Design review of a helical minibinder against a Chryseobacterium pentapeptide repeat protein

The starting design is a 65-residue minibinder that lays two helices across a pentapeptide repeat-containing protein from the Chryseobacterium group. All structures and binding outcomes here are computed predictions, not measurements.

Target sequence: MNYFSDQKFTKISTEKLEKADYENCIFTECNFANQDLSDFKFSDCDFKDCDFSNAKIHQTAFRDVVFKNCKMIGLSFDDAHSFNISFKFEGCLLNHSSFYQLDIRKTVFKNCSLQEVDFTEANLSNSFFDDSNLTNAVFDRTILDQANLKNAINFSIDPSKNQLKKTKFAKDNLSGLLDQLQIIIE

Starting design: MSIEELIEETEEELRDTNNEAMAYRAREGEDSPASINKAFYKRRRFLRKILVELLQEKERLEKAQ

Predicted starting complex, target first:
Amino acid sequence: MNYFSDQKFTKISTEKLEKADYENCIFTECNFANQDLSDFKFSDCDFKDCDFSNAKIHQTAFRDVVFKNCKMIGLSFDDAHSFNISFKFEGCLLNHSSFYQLDIRKTVFKNCSLQEVDFTEANLSNSFFDDSNLTNAVFDRTILDQANLKNAINFSIDPSKNQLKKTKFAKDNLSGLLDQLQIIIE
Amino acid sequence: MSIEELIEETEEELRDTNNEAMAYRAREGEDSPASINKAFYKRRRFLRKILVELLQEKERLEKAQ
């Protein structure tokens, strides 16, 4: 398998990216939509303004990757290679993606759309959700110990079904912990 | 049925499947069978694929104006 280091790839939507290991590479405005990224390895890579919608990521390795302003609708991240996964997302559209049963501790979601994301049985310990929209995101048997949800938007998390040890909330978003009670908050 | 209505219906079915899975796990507790939980996830994964395809089709139709 080929290896690429310290390179920049711009607007490669008309060309398949060679299946290889990429280290310290920058991908800008690349169209990976509906592409097969299976078995690729990305280490210390930045993706800026890329489209991953409906991409296949079976056994794809993501180590210390940063996604900025990427469209990532409906990705099954639980298909990714699980060893040493490390993500940071800023300004990303992740609606309908899945992190089912994935260990993604310390993941940063900043200014992301996470609507309808499946976090069932995910480990999100020490993660961040600043300015991220969690409308209809699924939290079931999710570990959120020490996660920071102070600036998270529209979450609904049942405290009896999830682990919330030392999880941080703002006083004004605590209602997101009460939806299962079907109470009226005025 | 319009593409928008199909999208909304698929999103509702995804939410319903999540609710069914959570209700099942609440009844069964720590002993919930992995095979049944995996079946719920496979259904959600199937619906998610449909939804993404609908969203891509909606975008295509909007560009073809």

Along the binder's first helix, E11 meets target H96, R15 forms a salt bridge with target E116, and N18 rests on target V138. Binder M22 and R25 lie against target D140, with R25 also beside target R141.

On the second helix, Y41 hydrogen-bonds to target D78 and S98, R44 pairs with target D118, and R45 with target D78 and D79. Binder R48, L51 and V52 cover the patch around target G74 and H96. Near the helix end, Q56 hydrogen-bonds to target N34 and E59 pairs with target K71. Each variant is built on and compared with the incumbent, the best design so far.

M22E with E59R in the binder is predicted to weaken binding greatly. The new glutamate gives up methionine's packing on target D140 and only grazes target K161, while the arginine turns a salt bridge with target K71 into a meeting of positive charges. Contacts with target V138, R141 and G74 also slip. Either mutation could be responsible, and the starting design stays.

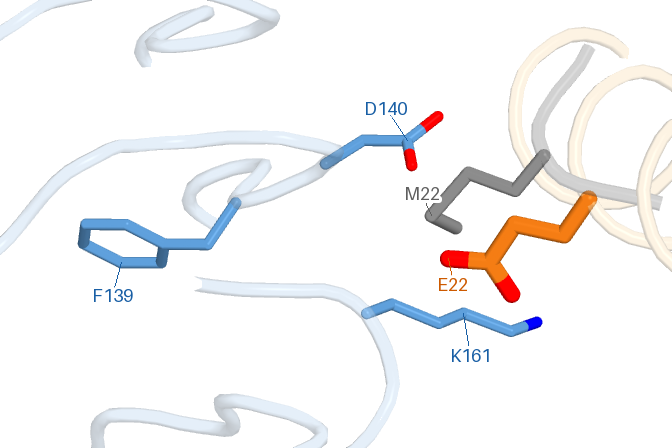
M22E is shown with target F139, D140 and K161, with the old side chain gray, the new one orange and target residues blue. In every panel, a dashed line is a polar contact in that particular model; some don't hold up in repeat predictions, and the text doesn't count them.

After N37G, the binder is expected to show about the same affinity as the incumbent. This second-helix position only brushes target Y100 with either residue, so the side chain probably contributes little. A backbone hydrogen bond from binder G29 to target R141 disappears without evident cost. The mutation is not kept.

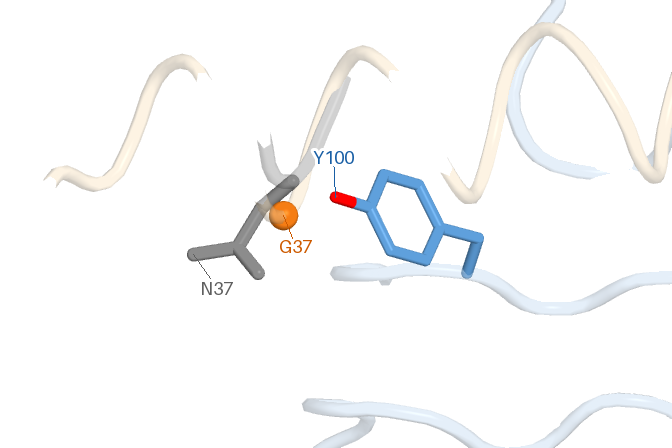
N37G is shown beside target Y100.

What R45K produces is tighter predicted binding. The arginine reaches target S76, D78 and D79, whereas the lysine keeps only the salt bridge to D79, and binder R48 comes off target H96. Lysine still complements the acidic pair, but the thinner contacts do not explain the gain. This variant becomes the incumbent.

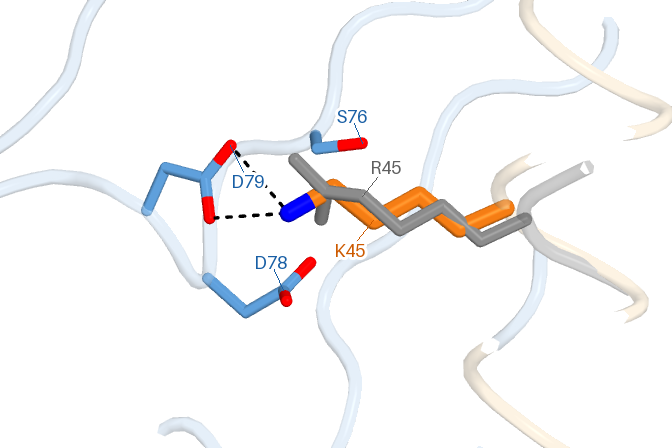
R45K is shown with target S76, D78 and D79.

L6Q with I7V leaves modelled binding essentially as it is. Both positions lie early in the first helix and make no lasting contact with the target before or after, which fits the outcome. Neither mutation is retained.

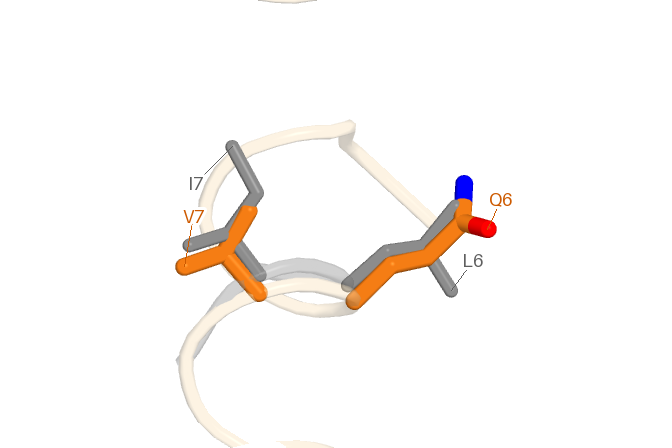
L6Q and I7V are shown, with no target residue near enough to draw.

After N18K, the binder shows a predicted loss in affinity. Lysine rests on target V138 as asparagine does, but finds no partner for its charge. Elsewhere binder K45 gains a salt bridge to target D78 and binder R48 returns to target H96, so the contacts give no clear reason for the loss. The incumbent stands.

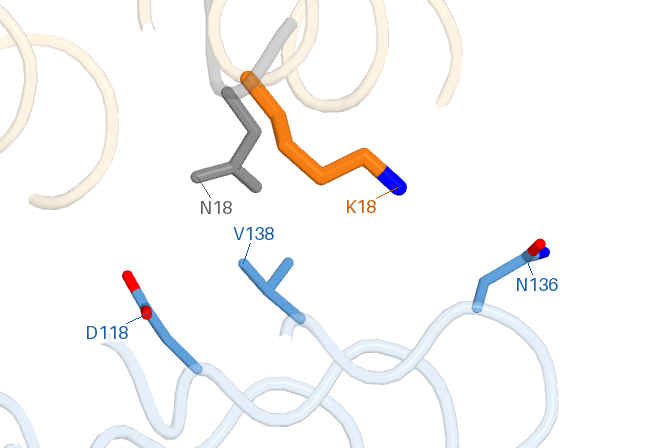
N18K is shown with target D118, N136 and V138.

Together, E11I, R25E and N37G produce tighter computed binding. Isoleucine stays against target H96, giving up a hydrogen bond but removing a negative charge near target E116. Binder position 25 trades its salt bridge with target D140 for one with target R141, formerly a like-charged neighbor. Binder G37 still only skims target Y100. Binder K45 picks up target D78, and the G29 backbone lets go of target R141. Relief of charge repulsion is a plausible cause, since N37G alone is neutral on the starting design, but no single mutation can be credited. All three are carried forward.

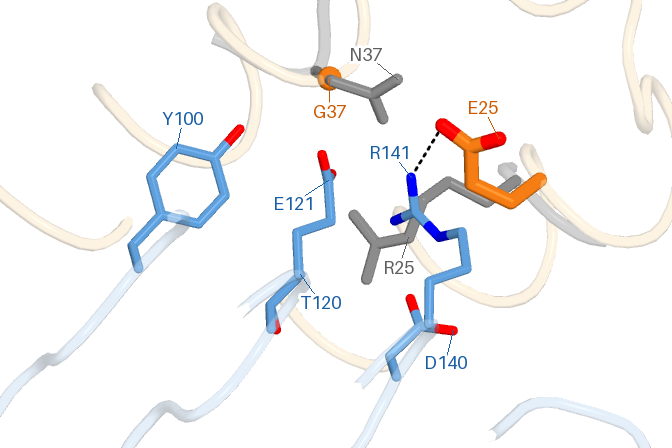
R25E and N37G are shown with target Y100, T120, E121, D140 and R141.

R44W with E53D is predicted to weaken binding severely, and the binder no longer has a reliable placement. In the incumbent, R44 forms a salt bridge with target D118, while E53 hardly reaches target N54. Putting a bulky, uncharged ring in place of the arginine is the likelier cause, though it is not tested alone. Both mutations are dropped.

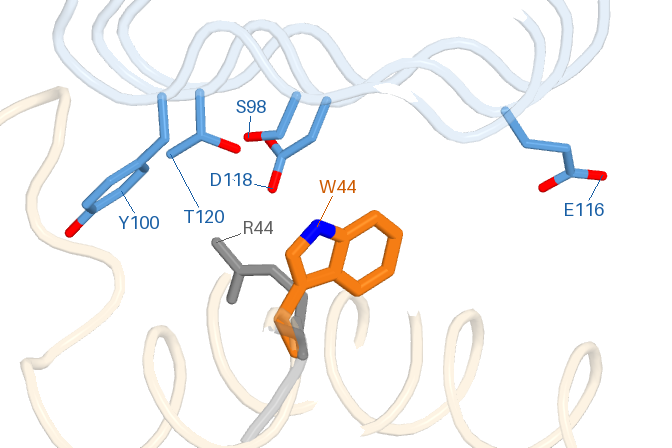
R44W, laid onto the earlier design's pose, is shown with target S98, Y100, E116, D118 and T120.

After N18K on the current incumbent, the binder is again expected to lose affinity. The old and new side chains both lie on target V138. One possible cost is that the lysine brings an unpaired charge against a nonpolar surface. The mutation is set aside.

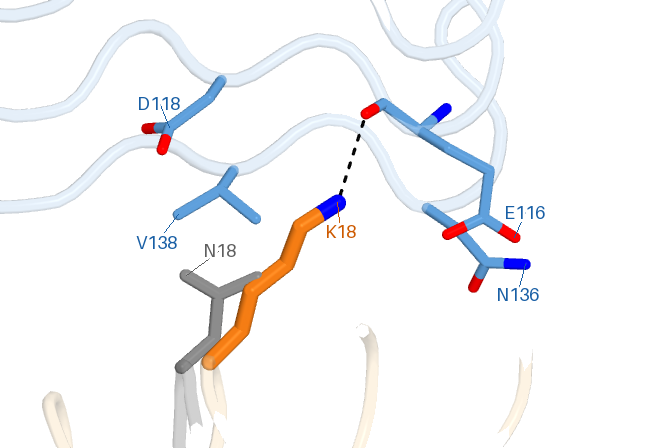
N18K is shown with target E116, D118, N136 and V138.

What K45L with E59K produces is far weaker predicted binding, with no trustworthy bound arrangement. Leucine cannot replace the salt bridges from binder K45 to target D78 and D79, and a lysine at 59 would face target K71 with the same charge. Both plausibly hurt, in unknown shares, and the incumbent is unchanged.

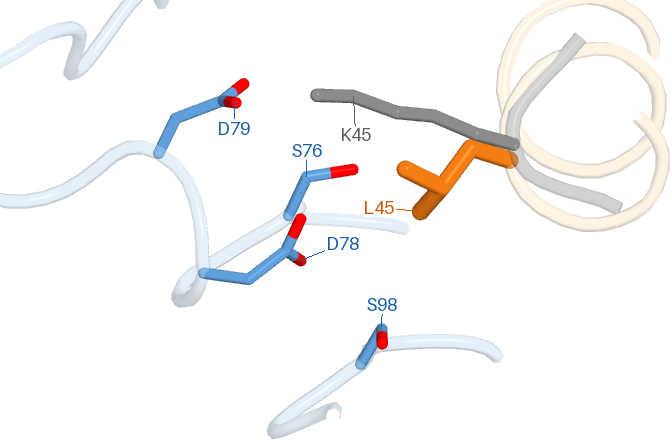
K45L, laid onto the earlier design's pose, is shown with target S76, D78, D79 and S98.

R15N with E25I sharply weakens modelled binding and leaves the binder's position uncertain. The mutations remove the charges that pair with target E116 and R141, respectively. This suggests that the first helix depends on at least one of those salt bridges. Neither mutation is kept.

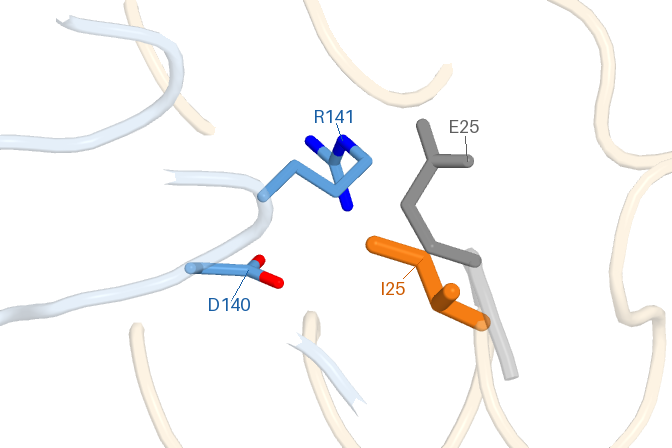
E25I is shown with target D140 and R141.

After Y41W with R44A, the binder shows a large predicted loss in affinity and cannot be placed on the target with confidence. In the incumbent, Y41 hydrogen-bonds to target D78 and S98 and lies against both, as well as target Y100. Tryptophan is larger and lacks the hydroxyl, while alanine cannot keep the salt bridge to target D118. Both variants that replace binder R44 fare very poorly, which points to that arginine without isolating it. The incumbent stays.

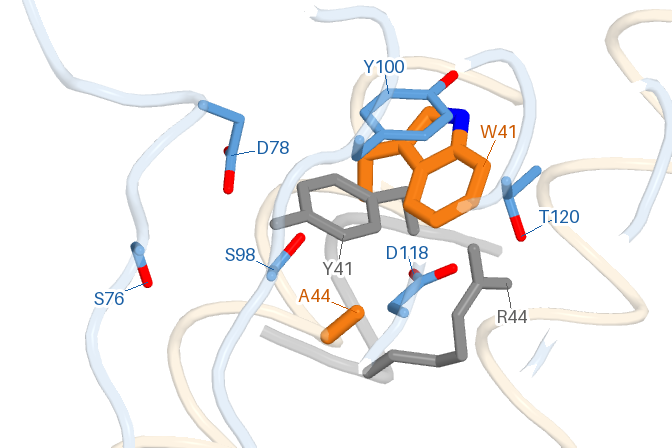
Y41W and R44A are shown with target S76, D78, S98, Y100, D118 and T120.

What N18K with A21E produces is tighter predicted binding. The lysine keeps the contact with target V138 and now also hydrogen-bonds to target T120 and forms a salt bridge with target D140. Binder A21 has no stable contact, and the glutamate replacing it sits near target D140, which would ordinarily be unfavorable. Binder E25 also ends up near that aspartate, and loses its packing on target R141 while keeping the salt bridge.

Because N18K alone loses on this same incumbent, adding A21E makes the difference. The glutamate, about a helical turn away, may steer the lysine toward its partners, although the effect of A21E alone is unknown. The pair is carried forward.

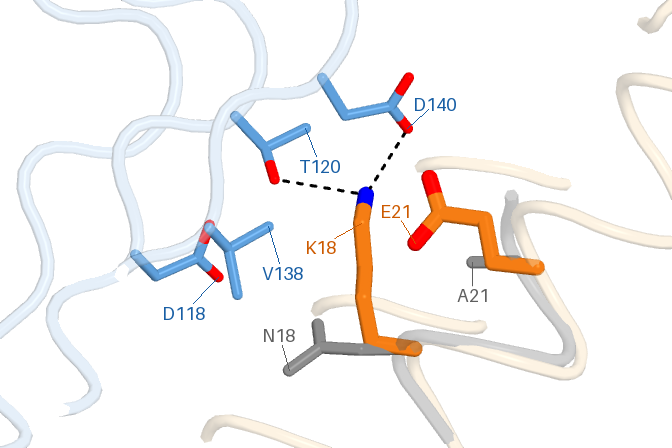
N18K and A21E are shown with target D118, T120, V138 and D140.

R15Y with K38F greatly weakens computed binding. The tyrosine loses the arginine's salt bridge to target E116 and makes no lasting contact in its place. Binder position 38 only brushes target Y100 with either residue, and binder K45 releases target D78. The missing charge at 15 is the likelier cause, as it is shared with the R15N variant. Both mutations are dropped.

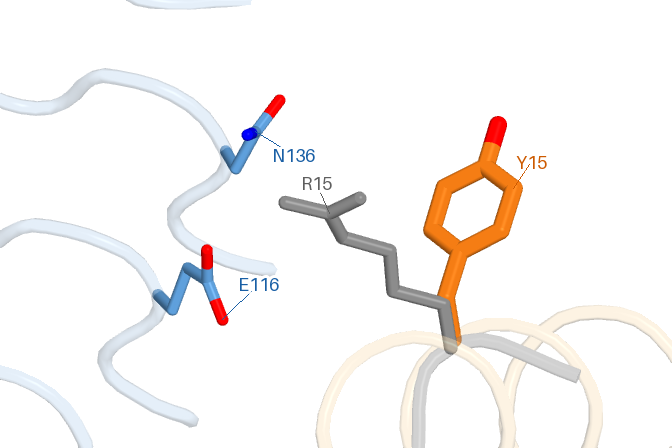
R15Y is shown with target E116 and N136.

After K18E with L55A, the binder is expected to show a steep loss in affinity. The glutamate gives up the lysine's contacts with target T120, V138 and D140 and sits near the like-charged target E116, while the alanine loses a faint touch on target I73. New contacts appear elsewhere with target K161, D118 and T120, but binder I11, M22 and R48 come off target H96, D140 and G74, respectively. Reversing a charge over an acidic surface may be shifting the whole binder. The incumbent stands.

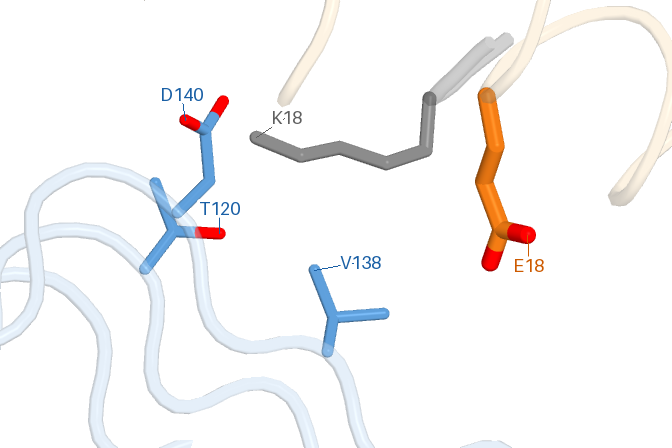
K18E is shown with target T120, V138 and D140.

What E53K with L55I produces is essentially unaltered predicted binding. Binder position 53 stays clear of the target with either charge. Isoleucine at 55 settles against target I73, which leucine only grazes, but the closer fit brings no evident benefit. Neither mutation is kept.

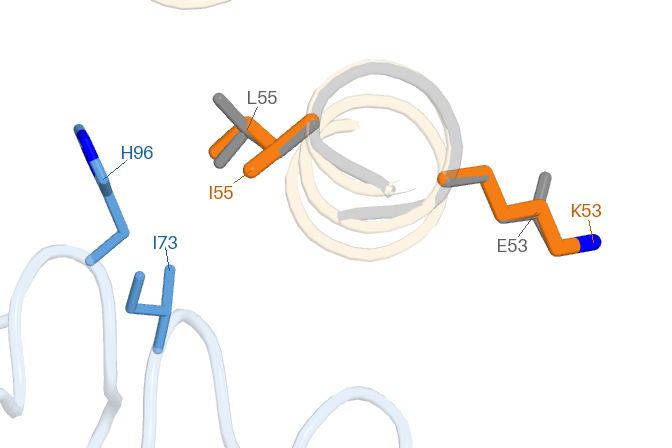
L55I and E53K are shown with target I73 and H96.

L14I leaves modelled binding about where it is. Neither side chain at this first-helix position holds a contact with the target, and the two are alike in size and chemistry. The mutation is not retained.

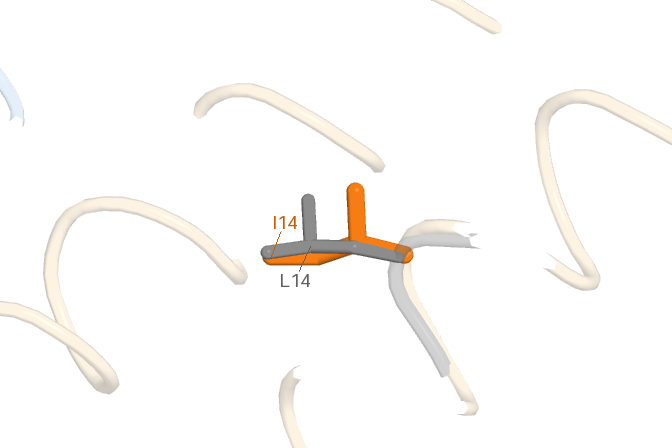
L14I is shown, with no target residue near enough to draw.

The best design overall carries E11I, N18K, A21E, R25E, N37G and R45K. It is predicted to bind far better than the starting design, with a confidently modelled interface.

Final design: MSIEELIEETIEELRDTKNEEMAYEAREGEDSPASIGKAFYKRRKFLRKILVELLQEKERLEKAQ

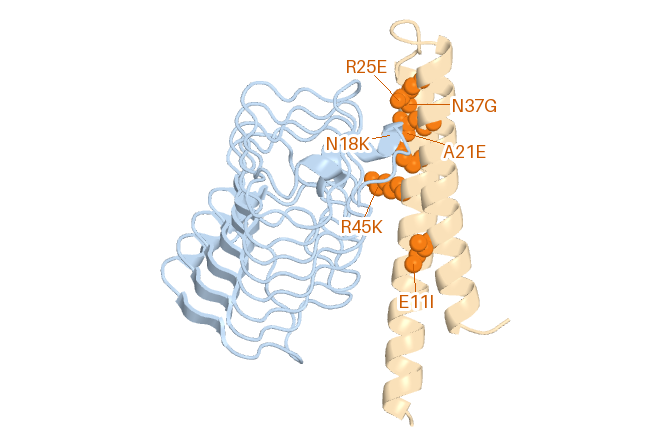
The final complex is shown with the target pale blue, the binder pale orange and the side chains that differ from the start as orange spheres.

The predictions favor a binder that matches this target's charges site by site. That means positive side chains at binder positions 15, 44 and 45, facing target E116, D118 and the D78 and D79 pair, with lysine preferred to arginine at 45. Glutamates at binder 25 and 59 answer target R141 and K71. Lysine at binder 18 is favored only alongside E21, where it reaches target T120 and D140.

Between the charges, the best design keeps Y41 against target D78, S98 and Y100, with nonpolar I11 and L51 on target H96, M22 on target D140 and V52 on target N54 and G74. Mutations at the peripheral binder positions 6, 7, 14, 37, 53 and 55 make little difference when the main contacts are left intact. What the predictions disfavor is removing or reversing a paired charge. Every large loss includes such a mutation, though always with a second one, so the pattern is firmer than the case for any single salt bridge.